Tuning a Minibinder for a YbaB/EbfC Family Protein

The starting design is a helical minibinder of 81 residues, modelled with its fourth helix lying against the target and its first and third helices adding contacts. The target is a nucleoid-associated protein of the YbaB/EbfC family from Candidatus Woykebacteria, possibly just one domain of it. All structures and binding effects here are computed, not measured.

Target sequence: MYDLKRKADAVKKELESEIIDVEVGGVKVRINGAQKIQKIEYSDSVDPNKLKDAINKALDESQKVAAKRMQGMMGGLSGLQDLLKG

Starting design: SEKAEIAEYYLKKMLGLKSPEDMFEAFNDFLNELEKSGLLSSESAEFYKARYKALKKKGLSSKELKAYAQAFIFFILLDND

Predicted starting complex, target first:
Amino acid sequence: MYDLKRKADAVKKELESEIIDVEVGGVKVRINGAQKIQKIEYSDSVDPNKLKDAINKALDESQKVAAKRMQGMMGGLSGLQDLLKG
Amino acid sequence: SEKAEIAEYYLKKMLGLKSPEDMFEAFNDFLNELEKSGLLSSESAEFYKARYKALKKKGLSSKELKAYAQAFIFFILLDND
Repeated sequence: MYDLKRKADAVKKELESEIIDVEVGGVKVRINGAQKIQKIEYSDSVDPNKLKDAINKALDESQKVAAKRMQGMMGGLSGLQDLLKG
Repeated sequence: SEKAEIAEYYLKKMLGLKSPEDMFEAFNDFLNELEKSGLLSSESAEFYKARYKALKKKGLSSKELKAYAQAFIFFILLDND
């Protein structure tokens, strides 16, 4: 349990260091690889649908980064075995 | 924790799955079990179900779906609700 949680915390911190910037229709979103939005920039005339689209795109990219990190850092069978040893 | 035990069971189960349909079913079963047990809010369960369904609808391979499931389970375990 301690080893799994310790590894999980380390991976979380690494994901938090991954910064993704997206832009949709003039809406800019900065999000990290741990699904945490850092900043949203938009004009007073923003279409709420564009705001929604930008946030969803940011979530898409964050989740993609996390998925790639799971493959690379935990890599194949060895990574899954480390998670399961918890 | 019960949450970690459930996650371990489903991660091991999903390791052996070969089809996107089986991955989709297993991941939804995981979320349903956590929600039923009070270990995951209905809002979080709906969020991850919708995100995973969209990924399957895009035609991702079972390998890709496993990677997303690992990431989502990881995030869920770190939210100690």

Binder Phe74, Phe75 and Leu78 cover a largely nonpolar patch that includes target Ala8, Val11 and Leu15. Binder Arg51 forms a salt bridge with target Asp60, and the binder's first helix meets target Leu80 and Leu84.

Binder Lys12, in that helix, rests against target Leu84. Does mutating lysine 12 to arginine loosen the hold? No, the predicted hold becomes firmer, and this becomes the working design. Arg12 keeps the packing and adds a hydrogen bond to the backbone of target Leu84, which probably helps secure the target's tail.

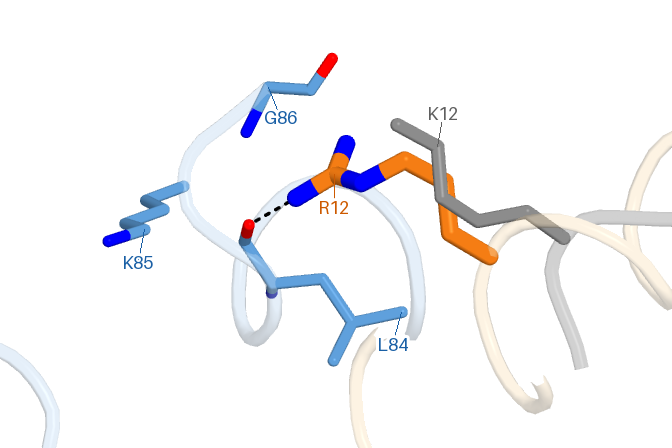
Lysine 12 to arginine, with the old side chain gray, the new one orange, and target Leu84, Lys85 and Gly86 blue. Throughout, dashed lines are the polar contacts of just the one model drawn; the text goes by what most predictions agree on, which may be fewer bonds.

Binder Ala7 only grazes target Leu4. What is the verdict on alanine 7 to threonine? Detrimental, in the prediction. Thr7 touches no more than alanine does, while packing on target Lys5, Gln63 and Leu77 is lost elsewhere. Threonine's branched side chain may suit the helix less well.

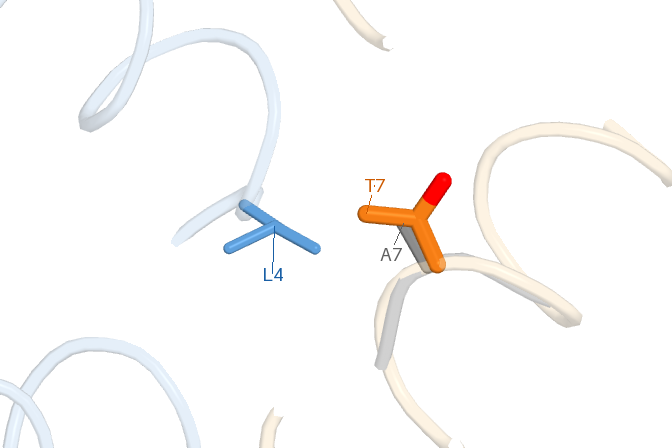
Alanine 7 to threonine, beside target Leu4.

Binder Glu8 touches target Leu84, binder Gln70 meets target Met70 and Leu80, and binder Leu77 lies on target Leu4 and Lys5. Would glutamate 8 to lysine, glutamine 70 to leucine and leucine 77 to phenylalanine make the binder hold more firmly? No, far less firmly, as computed. Lys8 makes only glancing contacts, Leu70 trades target Leu80 for Met74, and Phe77 adds target Ala8. This design alone cannot assign the blame.

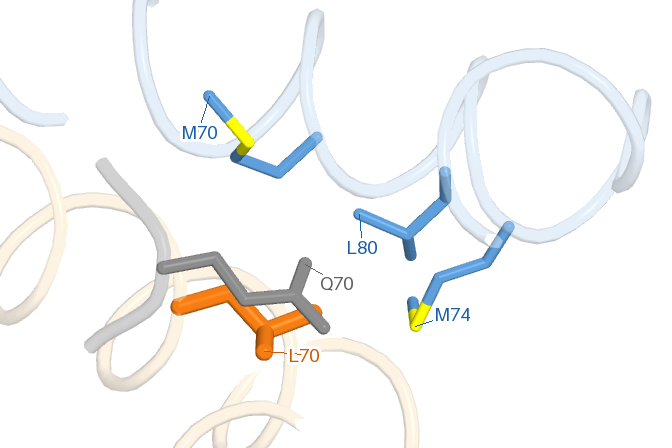
Glutamine 70 to leucine, with target Met70, Met74 and Leu80.

Binder Glu8 and Arg12 both contact target Leu84, while binder Ala71 sits against target Ala66 and Met70. Do glutamate 8 to lysine, arginine 12 to lysine and alanine 71 to arginine reduce the hold? Yes, the prediction is far worse, and no reliable bound arrangement emerges. A long, charged arginine may not fit alanine's space, though that mutation is not tested alone.

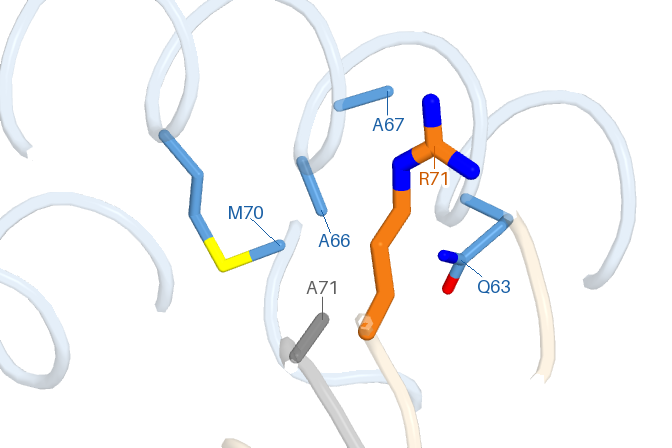
Alanine 71 to arginine, with target Gln63, Ala66, Ala67 and Met70.

Binder Phe47 brushes target Gln35, Leu59 and Gln63, binder Tyr48 hydrogen bonds to target Gln35, and binder Tyr68 covers target Gln63, Lys64 and Ala67. How do phenylalanine 47 to leucine, tyrosine 48 to threonine and tyrosine 68 to isoleucine fare? They are predicted to be very detrimental, leaving the binder's placement uncertain. Removing these rings together plausibly costs both packing and polar reach.

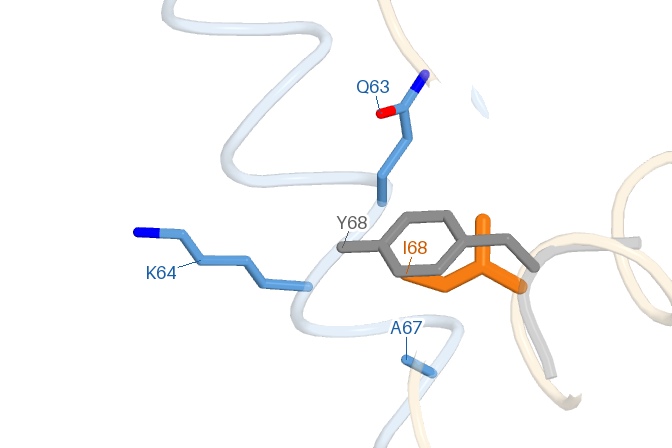
Tyrosine 68 to isoleucine, with target Gln63, Lys64 and Ala67.

Binder Lys63 scarcely reaches target Gln71. Would lysine 63 to glutamate give a firmer hold? No, the modelled hold is about the same, so the working design stands. Glu63 is just as peripheral, which probably explains why reversing the charge matters little.

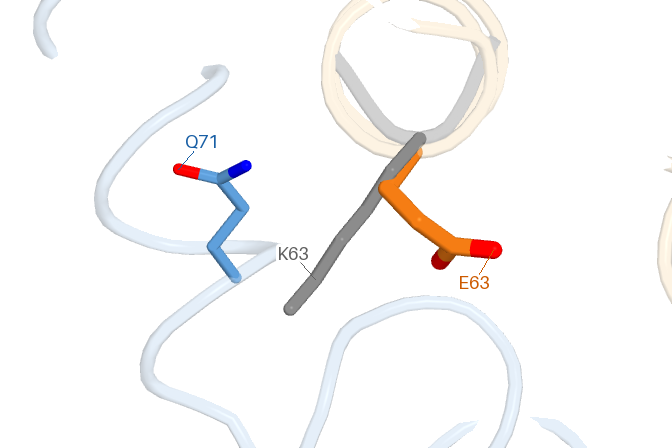
Lysine 63 to glutamate, near target Gln71.

Binder Phe74 nestles among target Leu4, Ala8, Val11 and Met70. Does phenylalanine 74 to tryptophan weaken binding? Yes, predicted binding falls sharply. Trp74 keeps target Val11 and Met70 and reaches Leu80, but leaves Leu4 and Ala8. Binder Arg12 also loses target Leu84, suggesting that the larger ring disturbs the fit beyond its own pocket.

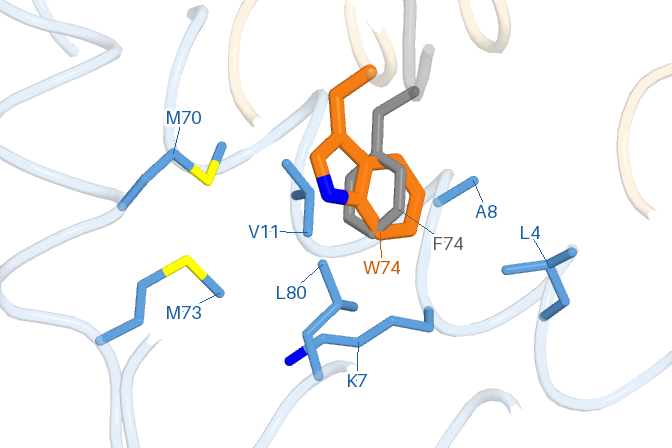
Phenylalanine 74 to tryptophan, among target Leu4, Ala8, Val11, Met70 and Leu80.

Binder Arg51 pairs with target Asp60 and hydrogen bonds to Gln63. Binder Lys58 skims that aspartate, and binder Phe72 leans on that glutamine. What is the verdict on arginine 51 to glutamate, lysine 58 to arginine and phenylalanine 72 to tyrosine? Strongly detrimental, as computed, with no dependable model of the complex. Repulsion between binder Glu51 and target Asp60 is a likely contributor, but the mutations cannot be separated.

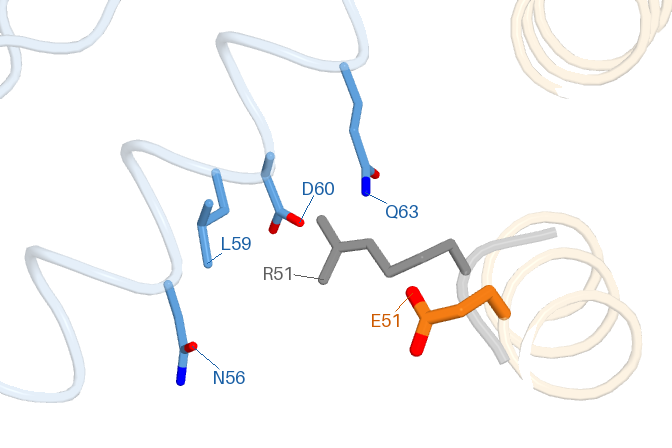
Arginine 51 to glutamate, with target Asn56, Leu59, Asp60 and Gln63.

Binder Ala4 hardly meets target Leu4, binder Glu8 rests on target Leu84, and binder Gln70 touches target Met70 and Leu80. Would alanine 4 to glutamate, glutamate 8 to lysine and glutamine 70 to leucine tighten the hold? Yes, the predicted hold is firmer, and all three join Arg12 in the working design.

Glu4 hydrogen bonds to the backbone of target Leu4 and Lys5, despite the like charge of target Asp3 nearby. Glutamate often suits the exposed backbone amides at the start of a helix. Lys8 spans target Leu4 and Leu84, and Leu70 fits among the nonpolar target Met70, Met73, Met74 and Leu80. The credit belongs to the set, especially as two of these mutations also appear in an earlier losing design.

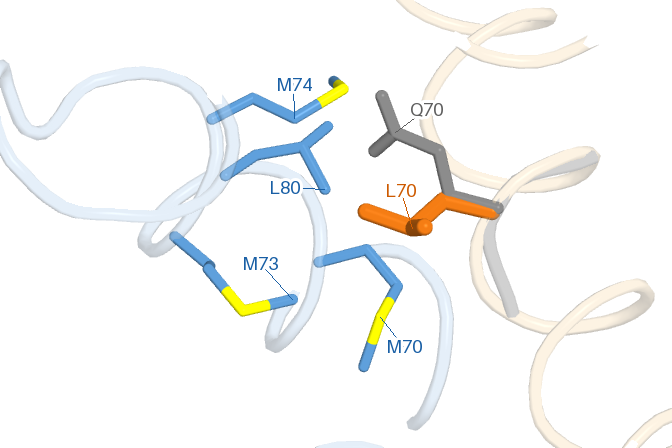
Glutamine 70 to leucine, among target Met70, Met73, Met74 and Leu80.

Binder Phe74 now contacts target Leu4, Lys7, Ala8, Val11, Met70 and Met73. Binder Phe72 touches target Gln63, and binder Phe75 meets target Leu15, Ala34, Gln35 and Ala66. Do phenylalanine 72 to histidine, phenylalanine 74 to valine and phenylalanine 75 to tyrosine reduce the hold? Yes, greatly, in the prediction, and the binder cannot be placed with confidence. Less bulk and more polarity may together spoil the central packing.

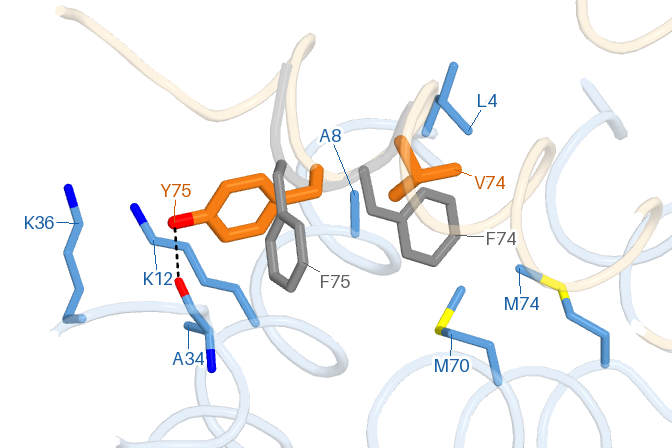
Phenylalanine 74 to valine and phenylalanine 75 to tyrosine, with target Leu4, Ala8, Lys12, Ala34 and Met70.

Binder Leu11 touches target Leu4 and Leu84, binder Tyr52 has no lasting target contact, and binder Leu77 touches target Leu4. What comes of leucine 11 to methionine, tyrosine 52 to phenylalanine and leucine 77 to phenylalanine? A large predicted loss. Phe77 adds target Lys5, but Met11 leaves target Leu4, and hydrogen bonds to target Lys5 and Gln35 disappear. The fit around target Leu4 may be disturbed.

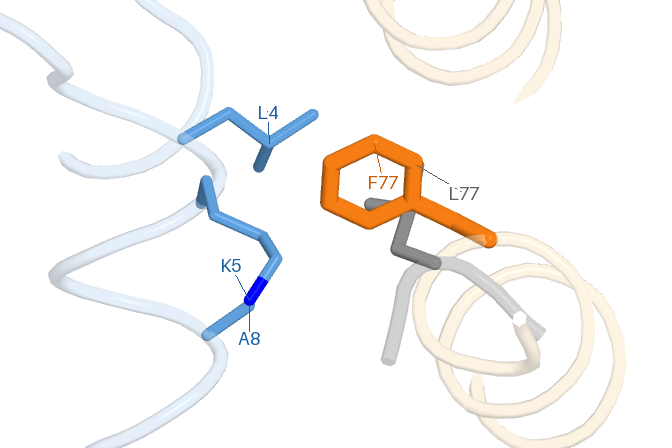
Leucine 77 to phenylalanine, with target Leu4, Lys5 and Ala8.

With binder Leu11 bridging target Leu4 and Leu84, would leucine 11 to methionine alone give a firmer hold? No, the expected hold is weaker. Met11 keeps only target Leu84, and binder Phe74 loses target Leu4, Lys7 and Met73. Leucine's branched shape seems to support the neighboring packing better.

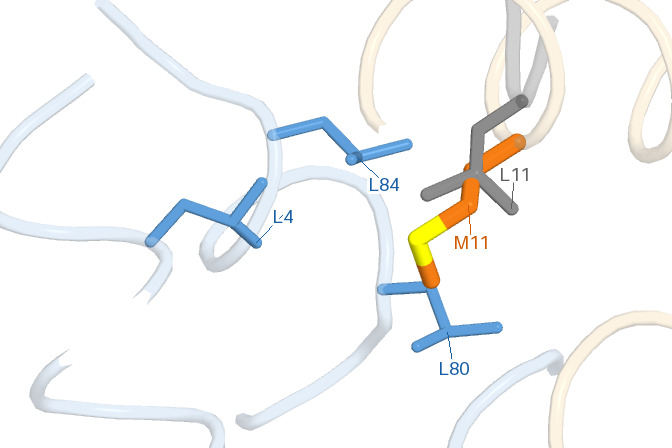
Leucine 11 to methionine, with target Leu4, Leu80 and Leu84.

Binder Phe30 makes no consistent target contact, while binder Phe74 fills its pocket and shares target Leu4 with binder Leu77. Do phenylalanine 30 to tyrosine, phenylalanine 74 to leucine and leucine 77 to phenylalanine loosen the hold? Yes, the computed hold is reduced. Tyr30 stays off the interface and Phe77 meets target Leu4, Lys5 and Ala8, but Leu74 reaches only target Met70 and Leu83. An underfilled pocket is one possible cause.

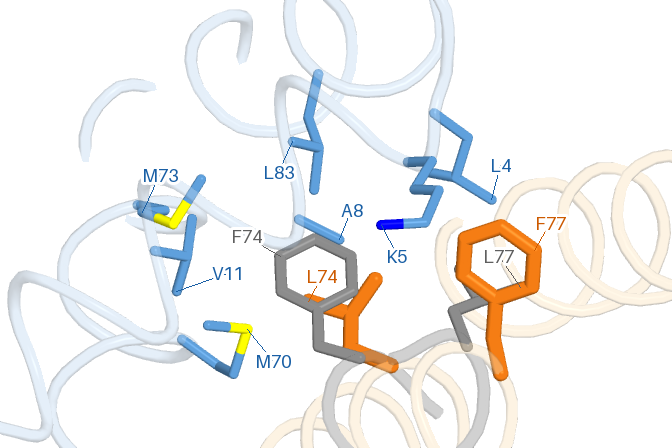
Phenylalanine 74 to leucine and leucine 77 to phenylalanine, with target Leu4, Lys5, Ala8, Met70 and Leu83.

Binder Leu77 rests on target Leu4. What is the verdict on leucine 77 to phenylalanine by itself? Very detrimental, as modelled. Phe77 merely brushes target Ala8, and binder Glu4 loses its hydrogen bond to target Lys5. Designs with Phe77 lose even when the ring makes more contacts, so its bulk may disturb its neighbors.

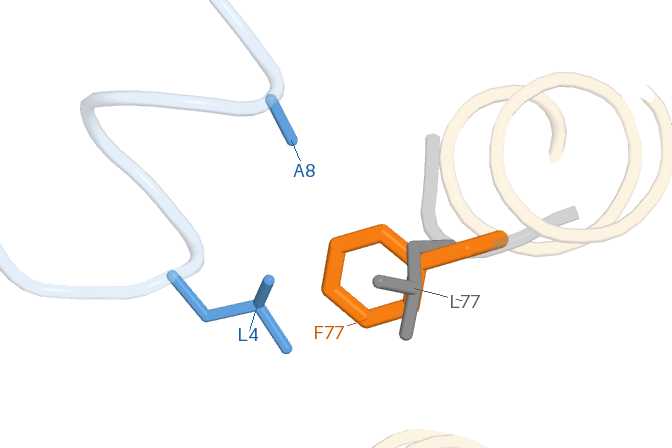
Leucine 77 to phenylalanine, beside target Leu4 and Ala8.

Binder Tyr68 lies along target Gln63, Lys64 and Ala67, while binder Phe74 and Leu77 cover the patch around target Leu4. Would tyrosine 68 to asparagine, phenylalanine 74 to aspartate and leucine 77 to valine strengthen binding? No, the prediction is far worse and yields no convincing complex. All three side chains shrink, and burying aspartate in a nonpolar pocket is probably costly.

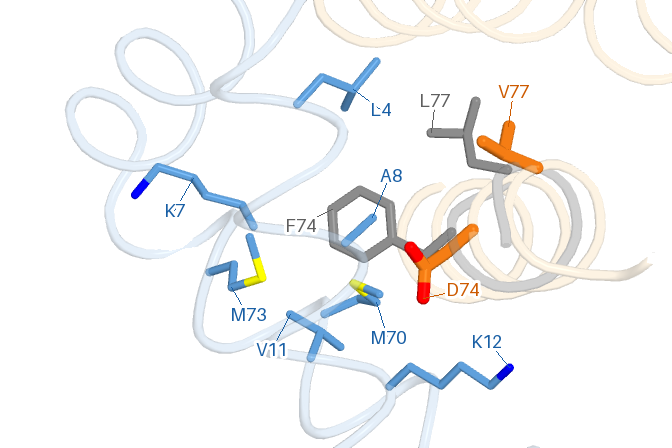
Phenylalanine 74 to aspartate and leucine 77 to valine, with target Leu4, Ala8, Val11, Met70 and Met73.

Binder Leu11 spans target Leu4 and Leu84, binder Phe27 has no stable target contact, and binder Ala67 meets target Ala67 and Gln71. Do leucine 11 to methionine, phenylalanine 27 to leucine and alanine 67 to glycine weaken the hold? Yes, the predicted hold is reduced. Met11 again misses target Leu4, Leu27 stays off the interface, and Gly67 only skims the target. Since Met11 is unfavorable alone, the others' effects are unclear.

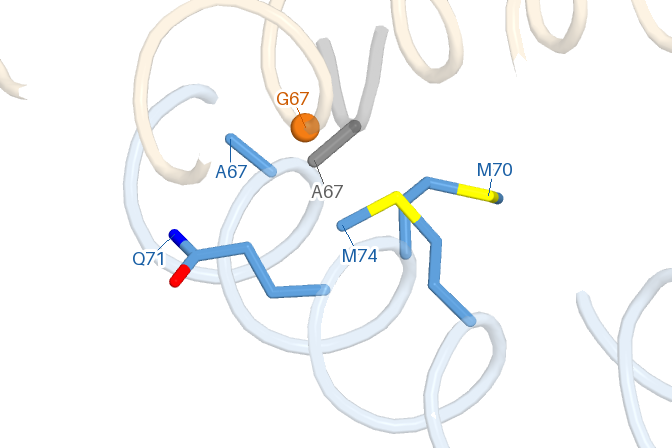
Alanine 67 to glycine, with target Ala67, Met70, Gln71 and Met74.

The ring of binder Phe74 reaches from target Leu4 across to Met73. How does phenylalanine 74 to isoleucine fare? It is predicted to be detrimental. Ile74 keeps target Ala8, Val11 and Met70 but loses Leu4, Lys7 and Met73, suggesting that a nonpolar side chain also needs the ring's reach.

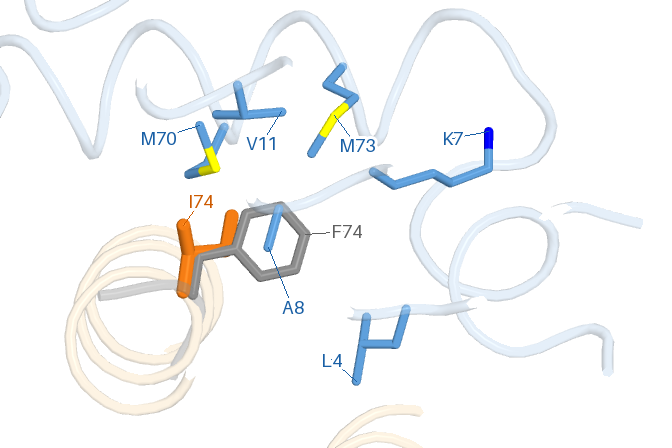
Phenylalanine 74 to isoleucine, among target Leu4, Lys7, Ala8, Val11, Met70 and Met73.

The best design overall carries alanine 4 to glutamate, glutamate 8 to lysine, lysine 12 to arginine and glutamine 70 to leucine. It is predicted to bind better than the start, with a confidently modelled interface.

Final design: SEKEEIAKYYLRKMLGLKSPEDMFEAFNDFLNELEKSGLLSSESAEFYKARYKALKKKGLSSKELKAYALAFIFFILLDND

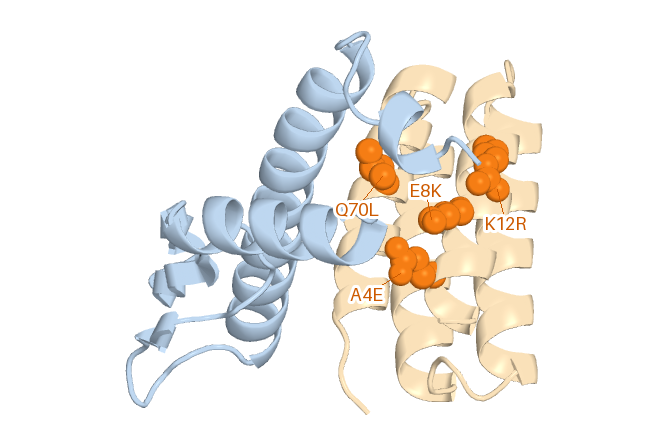
The final complex, with the target pale blue, the binder pale orange and the mutated side chains as orange spheres.

For this target, the predictions favor a closely fitted nonpolar face on the binder's fourth helix. Phenylalanine at binder position 74 outperforms both tryptophan and isoleucine, and leucine at 77 outperforms phenylalanine. In the first helix, they favor Leu11 between target Leu4 and Leu84, and Arg12 bonding to the target's backbone. Binder Glu4, Lys8 and Leu70 are favored as a set, offering backbone hydrogen bonds and packing against the target's leucines and methionines.

On weaker evidence from combined mutations, the predictions favor keeping binder Arg51 opposite target Asp60, a small Ala71, and the binder's aromatic Tyr48, Tyr68 and Phe75. Binder position 63 appears to tolerate either charge. The predictions disfavor methionine at binder position 11, extra bulk at 74 or 77, a smaller side chain at 74, and designs that put charge into the nonpolar center.